# Designing a minibinder against a DinB family protein

The target is a DinB family protein from a Rhodothermaceae bacterium. Its binding site is almost entirely helical, with hydrophobic side chains bordered by charged ones.

Target sequence: MSELERRRGELLDQLNYLLDEIASLRSITSRLHEAQITNTERGPSVKQCYGSIIMRDRNEILPALEKLYRGKRSRAAKEVDWNRRPMEEILTEVEAARQSVIAAAGRLKPQDWTQEVADGMDVYQLLLRASHADADTLREVAQKLYRSHS

Starting minibinder, 72 residues: MSYDLENPTPEELDAVIEALFDVPPGEEENWPLDEAERRALVAALERQYGPDSPPAVAVGILERRYRRLRRR

Binder helix 1 meets the target around Y146 and R147. Helix 3 runs across target I28, L145, A142 and L138, and the binder's tail reaches target R7, E10 and Y124.

Each variant makes one substitution in the incumbent, the best design so far, and is compared with it. All structures and binding effects are computed estimates that await experimental testing.

## R72D

R72D, at the binder's C-terminus, ranks about level with the incumbent and is not kept. The backbone hydrogen bond to target Y124 persists, and another forms to target R7. Backbone bonds need no particular side chain, which may explain why a charge reversal is tolerated.

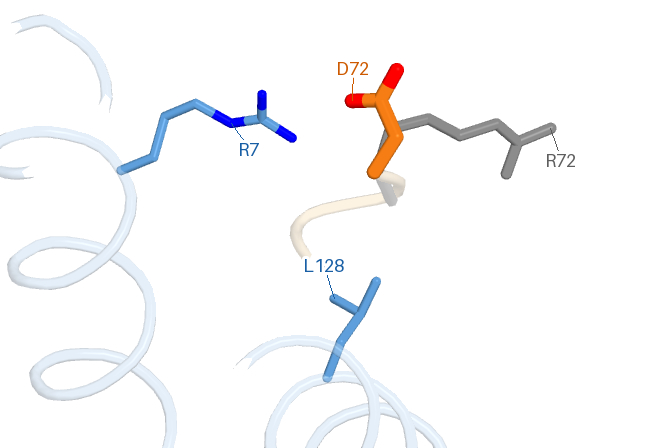
R72D near target R7 and L128, with the old side chain gray, the new one orange and target residues blue. These views use one predicted model apiece and draw its polar contacts as dashes; the discussion ignores those that don't recur across predictions.

## L69H

The predicted effect of L69H, also in the tail, is neutral, so leucine stays. Leucine rests against target H132 and A135, whereas histidine finds no lasting partner. Binder I61 and L62 gain contact with target A142, possibly offsetting the loss.

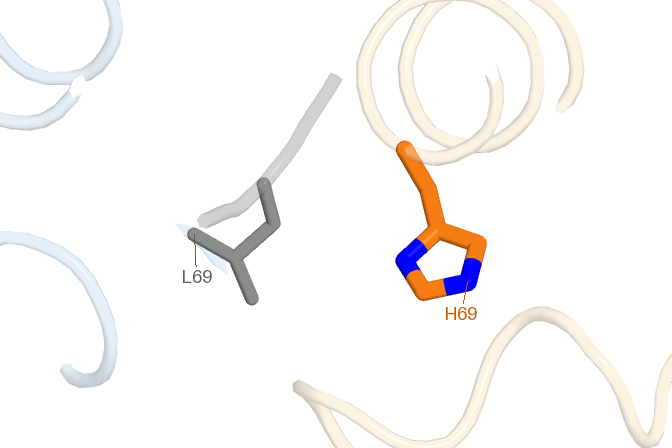
L69H, with the old binder laid onto the new pose.

## I17V

With I17V in helix 1, the design ranks higher and becomes the incumbent. Valine is one carbon smaller but still lies against target Y146, and binder L45 now reaches that ring too. The shorter side chain may let helices 1 and 2 fit around the tyrosine together.

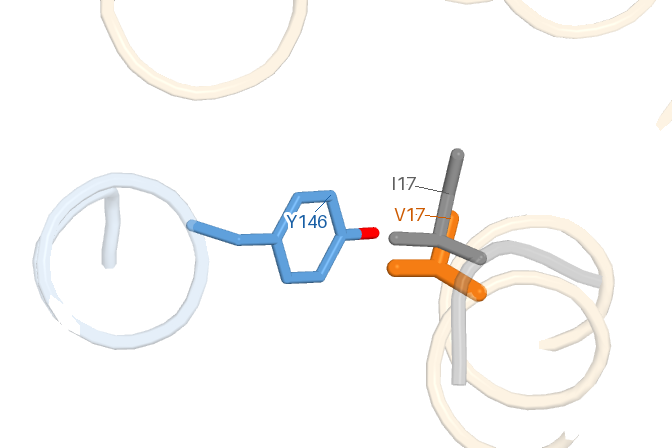
I17V beside target Y146.

## E28G

The loop substitution E28G has a positive predicted effect and joins I17V in the incumbent. Neither residue makes sustained contact with the target, so direct interactions do not explain the gain. Glycine removes a charge and allows more backbone conformations, which might help the binder settle. Elsewhere, binder P54 picks up target I28 and R31 as binder D52 loses them.

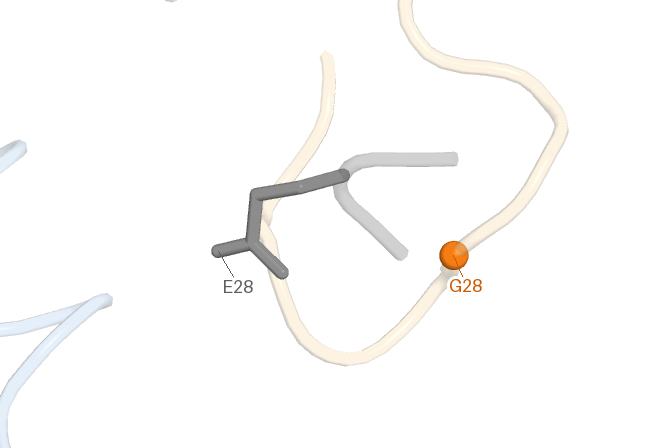
E28G, with the old binder superimposed on the new pose.

## V57S

V57S, in helix 3, is far less likely to bind, by the model, and is dropped. Valine sits against target I28, which serine only grazes. A small polar group seems a poor replacement for branched hydrocarbon on this nonpolar surface.

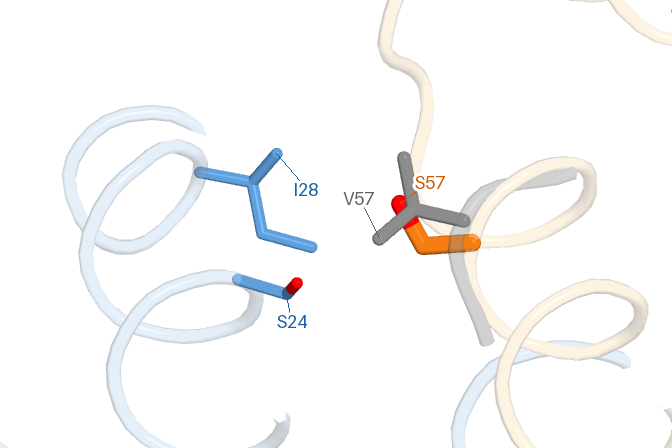
V57S with target S24 and I28.

## D14E

D14E leaves the ranking essentially unchanged, and the incumbent stands. From helix 1, either acid both touches target Y146 and hydrogen-bonds to it. The position appears to accommodate an extra methylene when the carboxylate is preserved.

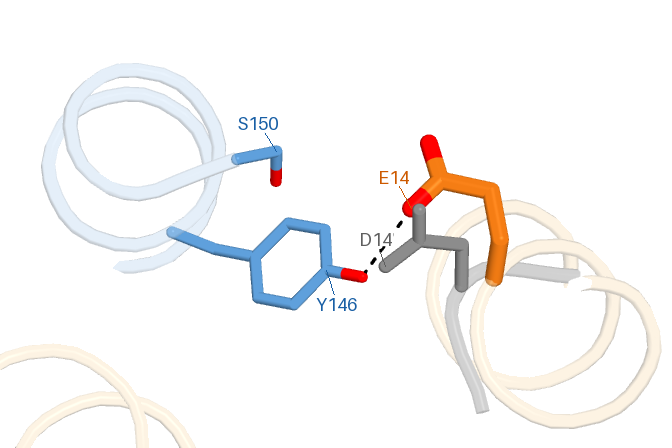
D14E with target Y146 and S150.

## R65E

Reversing a helix 3 charge with R65E has a negative predicted effect, so arginine remains. In the incumbent, it forms a salt bridge with target E21, hydrogen-bonds to the backbone of target S131 and touches target Q14 and A135. Glutamate trades these for contact with target L138 and puts a negative charge near target E21, probably turning attraction into repulsion.

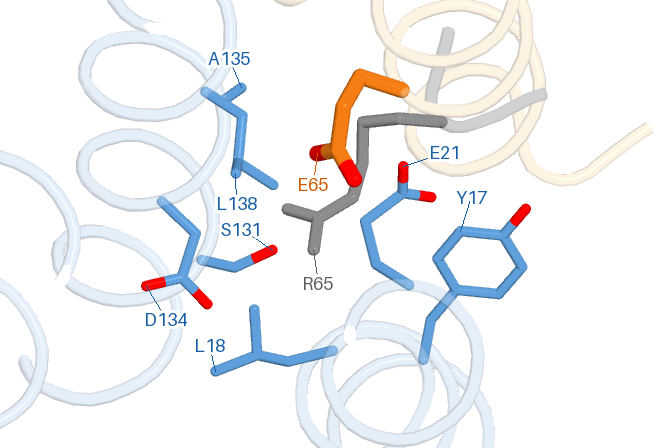
R65E among target residues including E21, S131, A135 and L138.

## E18L

The helix 1 variant E18L ranks lower and is set aside. Glutamate makes a salt bridge with target R147, but leucine hardly reaches that residue. Losing the charge pair with little packing in return is the likely cost.

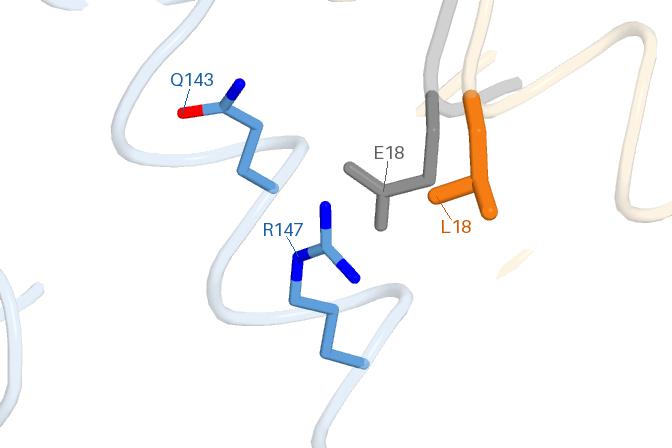
E18L near target Q143 and R147.

## Y66Q

Y66Q, in helix 3, has a strongly negative predicted effect and is discarded. Tyrosine only brushes target R139, and glutamine has no stable target contact. So small a change in direct contact does not explain the size of the drop. The ring may instead support the binder's own structure.

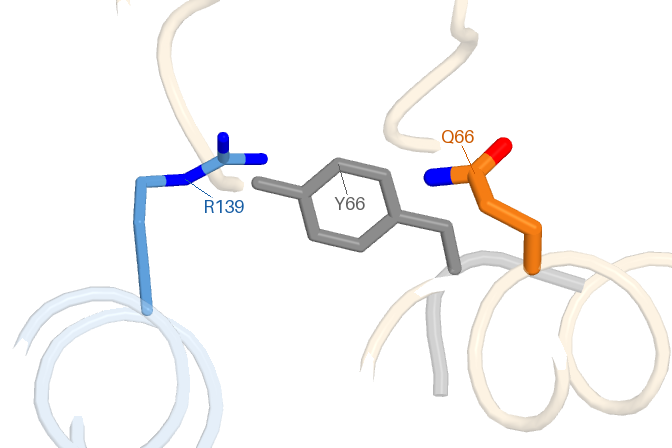
Y66Q near target R139.

## A58F

By the model, A58F makes binding less likely, and alanine is retained. This helix 3 position faces target A142 and L145. Phenylalanine keeps both and adds target L25 and I28, but binder I61 loses target L25 and binder R65 loses its bond to target S131. The ring may win its contacts by displacing its neighbors.

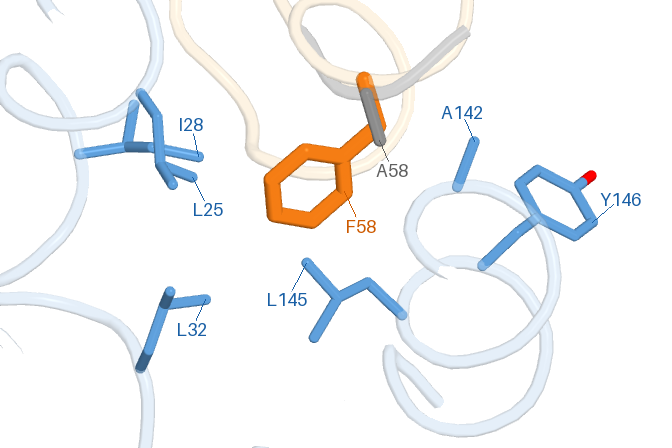
A58F among target residues including L25, I28, A142 and L145.

## L62W

L62W, one turn along helix 3, ranks below the incumbent and is not adopted. Leucine contacts target L138 and R139, while tryptophan keeps R139 and exchanges L138 for target A135. Both side chains are hydrophobic, so the broad, rigid indole is probably a poorer match in shape.

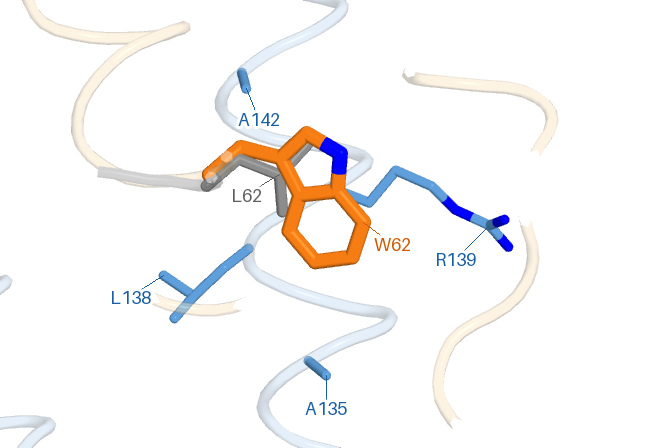
L62W with target A135, L138, R139 and A142.

## D52L

For D52L, in the loop before helix 3, the predicted effect is negative, and the incumbent holds. Aspartate only skims target I28 and R31. The leucine variant gains a backbone hydrogen bond to R31, but binder Y49 loses its bond to target H149. Aspartate often stabilizes turns leading into helices, a role leucine may be unable to fill here.

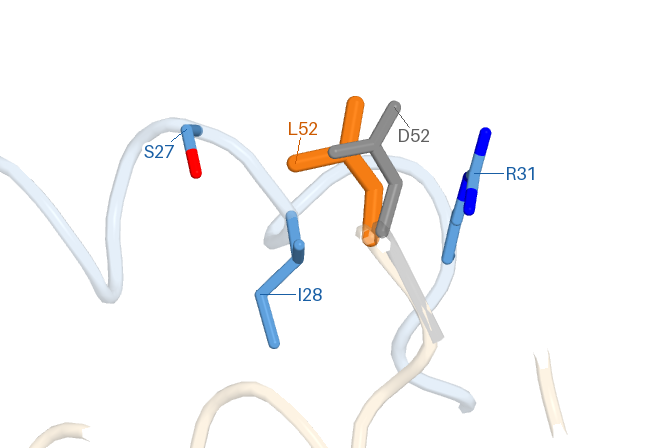
D52L with target S27, I28 and R31.

## Y66F

Y66F, which removes only a hydroxyl, ranks lower and is not carried forward. Either ring makes marginal contact with target R139, leaving the difference unexplained by direct packing. Since glutamine fares much worse than tyrosine and phenylalanine less severely so, the ring and the hydroxyl may both contribute.

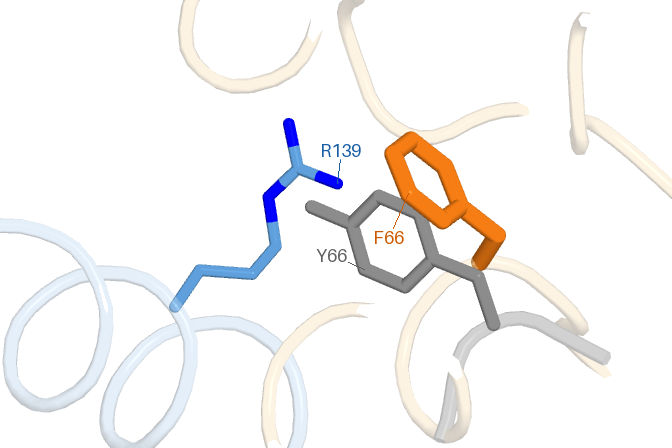
Y66F near target R139.

## L69K

The tail variant L69K ranks far lower and is rejected. Lysine gives up leucine's contacts with target H132 and A135, but histidine does so without penalty, so lost packing alone is an insufficient explanation. A full positive charge may be unfavorable in an arginine-rich tail that already lies near target R6 and R7.

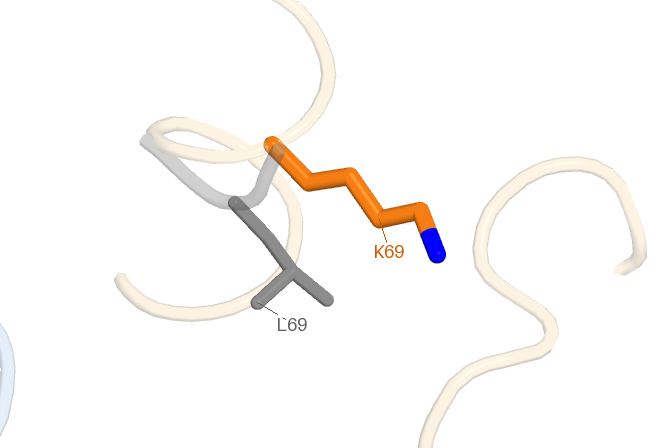
L69K, with the old binder overlaid on the new pose.

## R68W

R68W, at the end of helix 3, is less likely to bind, by the model, so arginine stays. Both side chains lie against target Y17, and that contact does not account for the result. Binder L45 loses target Y146 and binder P25 loses target D136, suggesting that the bulky ring shifts the wider interface.

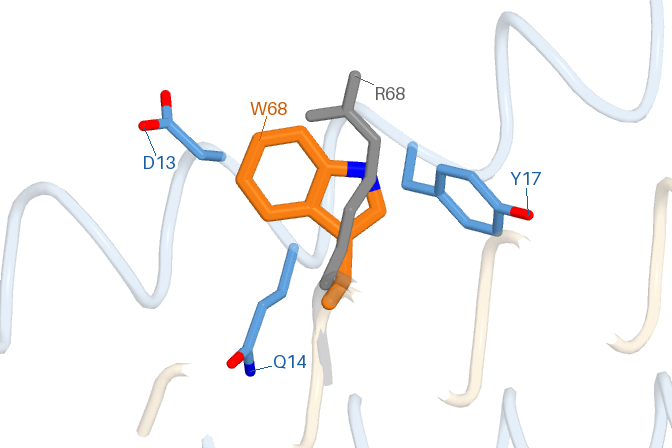
R68W with target D13, Q14 and Y17.

## A58K

The predicted effect of A58K is strongly negative, and the incumbent is unchanged. Alanine fits against target A142 and L145, whereas the lysine variant cannot be placed reliably on the target. A long, charged side chain plausibly suits this close, nonpolar spot even less than phenylalanine does.

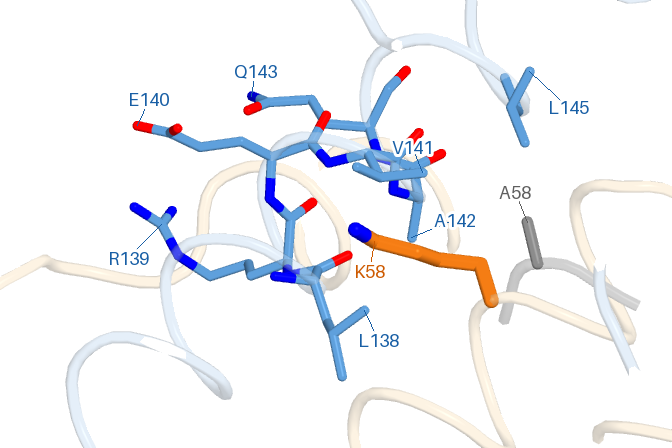
A58K laid onto the earlier design's pose, near target residues including L138, A142 and L145.

## V57A

V57A ranks much lower and is not kept. Like serine, alanine scarcely reaches target I28, valine's packing partner. Because alanine is nonpolar, the two variants together point to lost bulk, more than added polarity, as the likely problem.

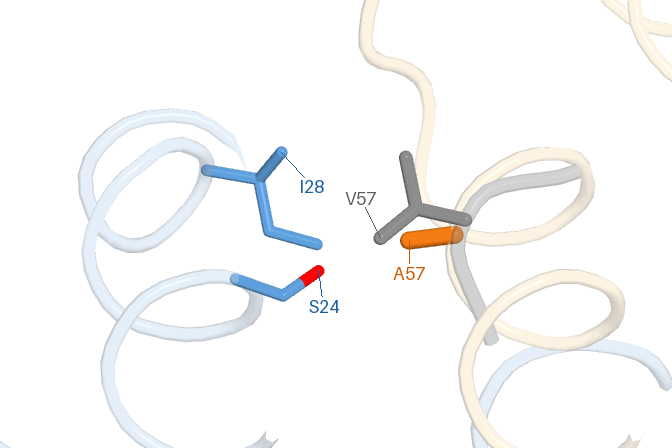
V57A with target S24 and I28.

## P25K

The model rates the loop variant P25K less likely to bind, and proline remains. Proline rests on target A135 and D136. Lysine keeps D136 and adds a salt bridge to target E140, but binder F21 loses its backbone hydrogen bond to target R139. Proline's restraint on the loop may be worth more than the new charge pair.

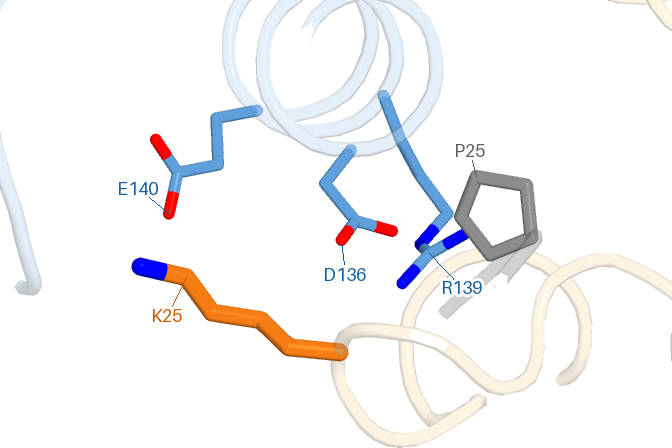
P25K near target D136, R139 and E140, with the old binder laid onto the new pose.

## The final design: I17V and E28G

The best design carries I17V and E28G and ranks far higher than the start, with a confidently predicted interface.

Final sequence: MSYDLENPTPEELDAVVEALFDVPPGEGENWPLDEAERRALVAALERQYGPDSPPAVAVGILERRYRRLRRR

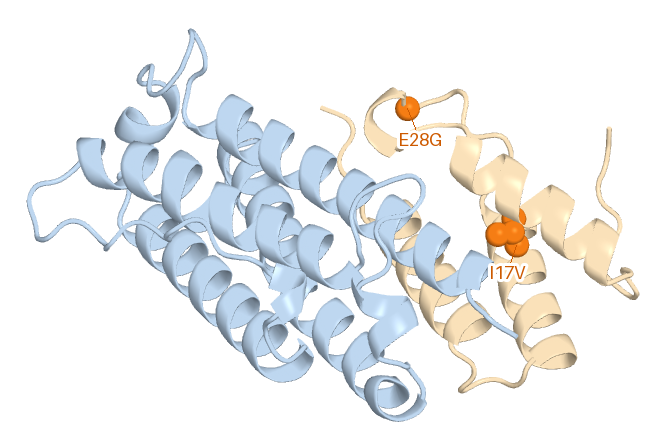
The final complex, with the target pale blue, the binder pale orange and the changes I17V and E28G as orange spheres.

## What this target wants from a binder

The predictions favor surrounding target Y146 with binder V17, F21, L45 and P55, while either acid at binder position 14 supplies a hydrogen bond. Along binder helix 3, they favor hydrophobic side chains of matched size: valine at 57 to reach target I28, alanine at 58 against target A142 and L145, and leucine at 62 against target L138.

Around this core, they favor complementary charges, pairing binder E18 with target R147 and binder R65 with target E21. They also prefer binder P25 and R68, along with G28, D52 and Y66, although these last three have little or no target contact.

The binder changes to avoid, by the model, are shrinking position 57, putting large side chains at 58 or tryptophan at 62 or 68, breaking those salt bridges, removing the ring or hydroxyl at 66, and placing lysine at 69.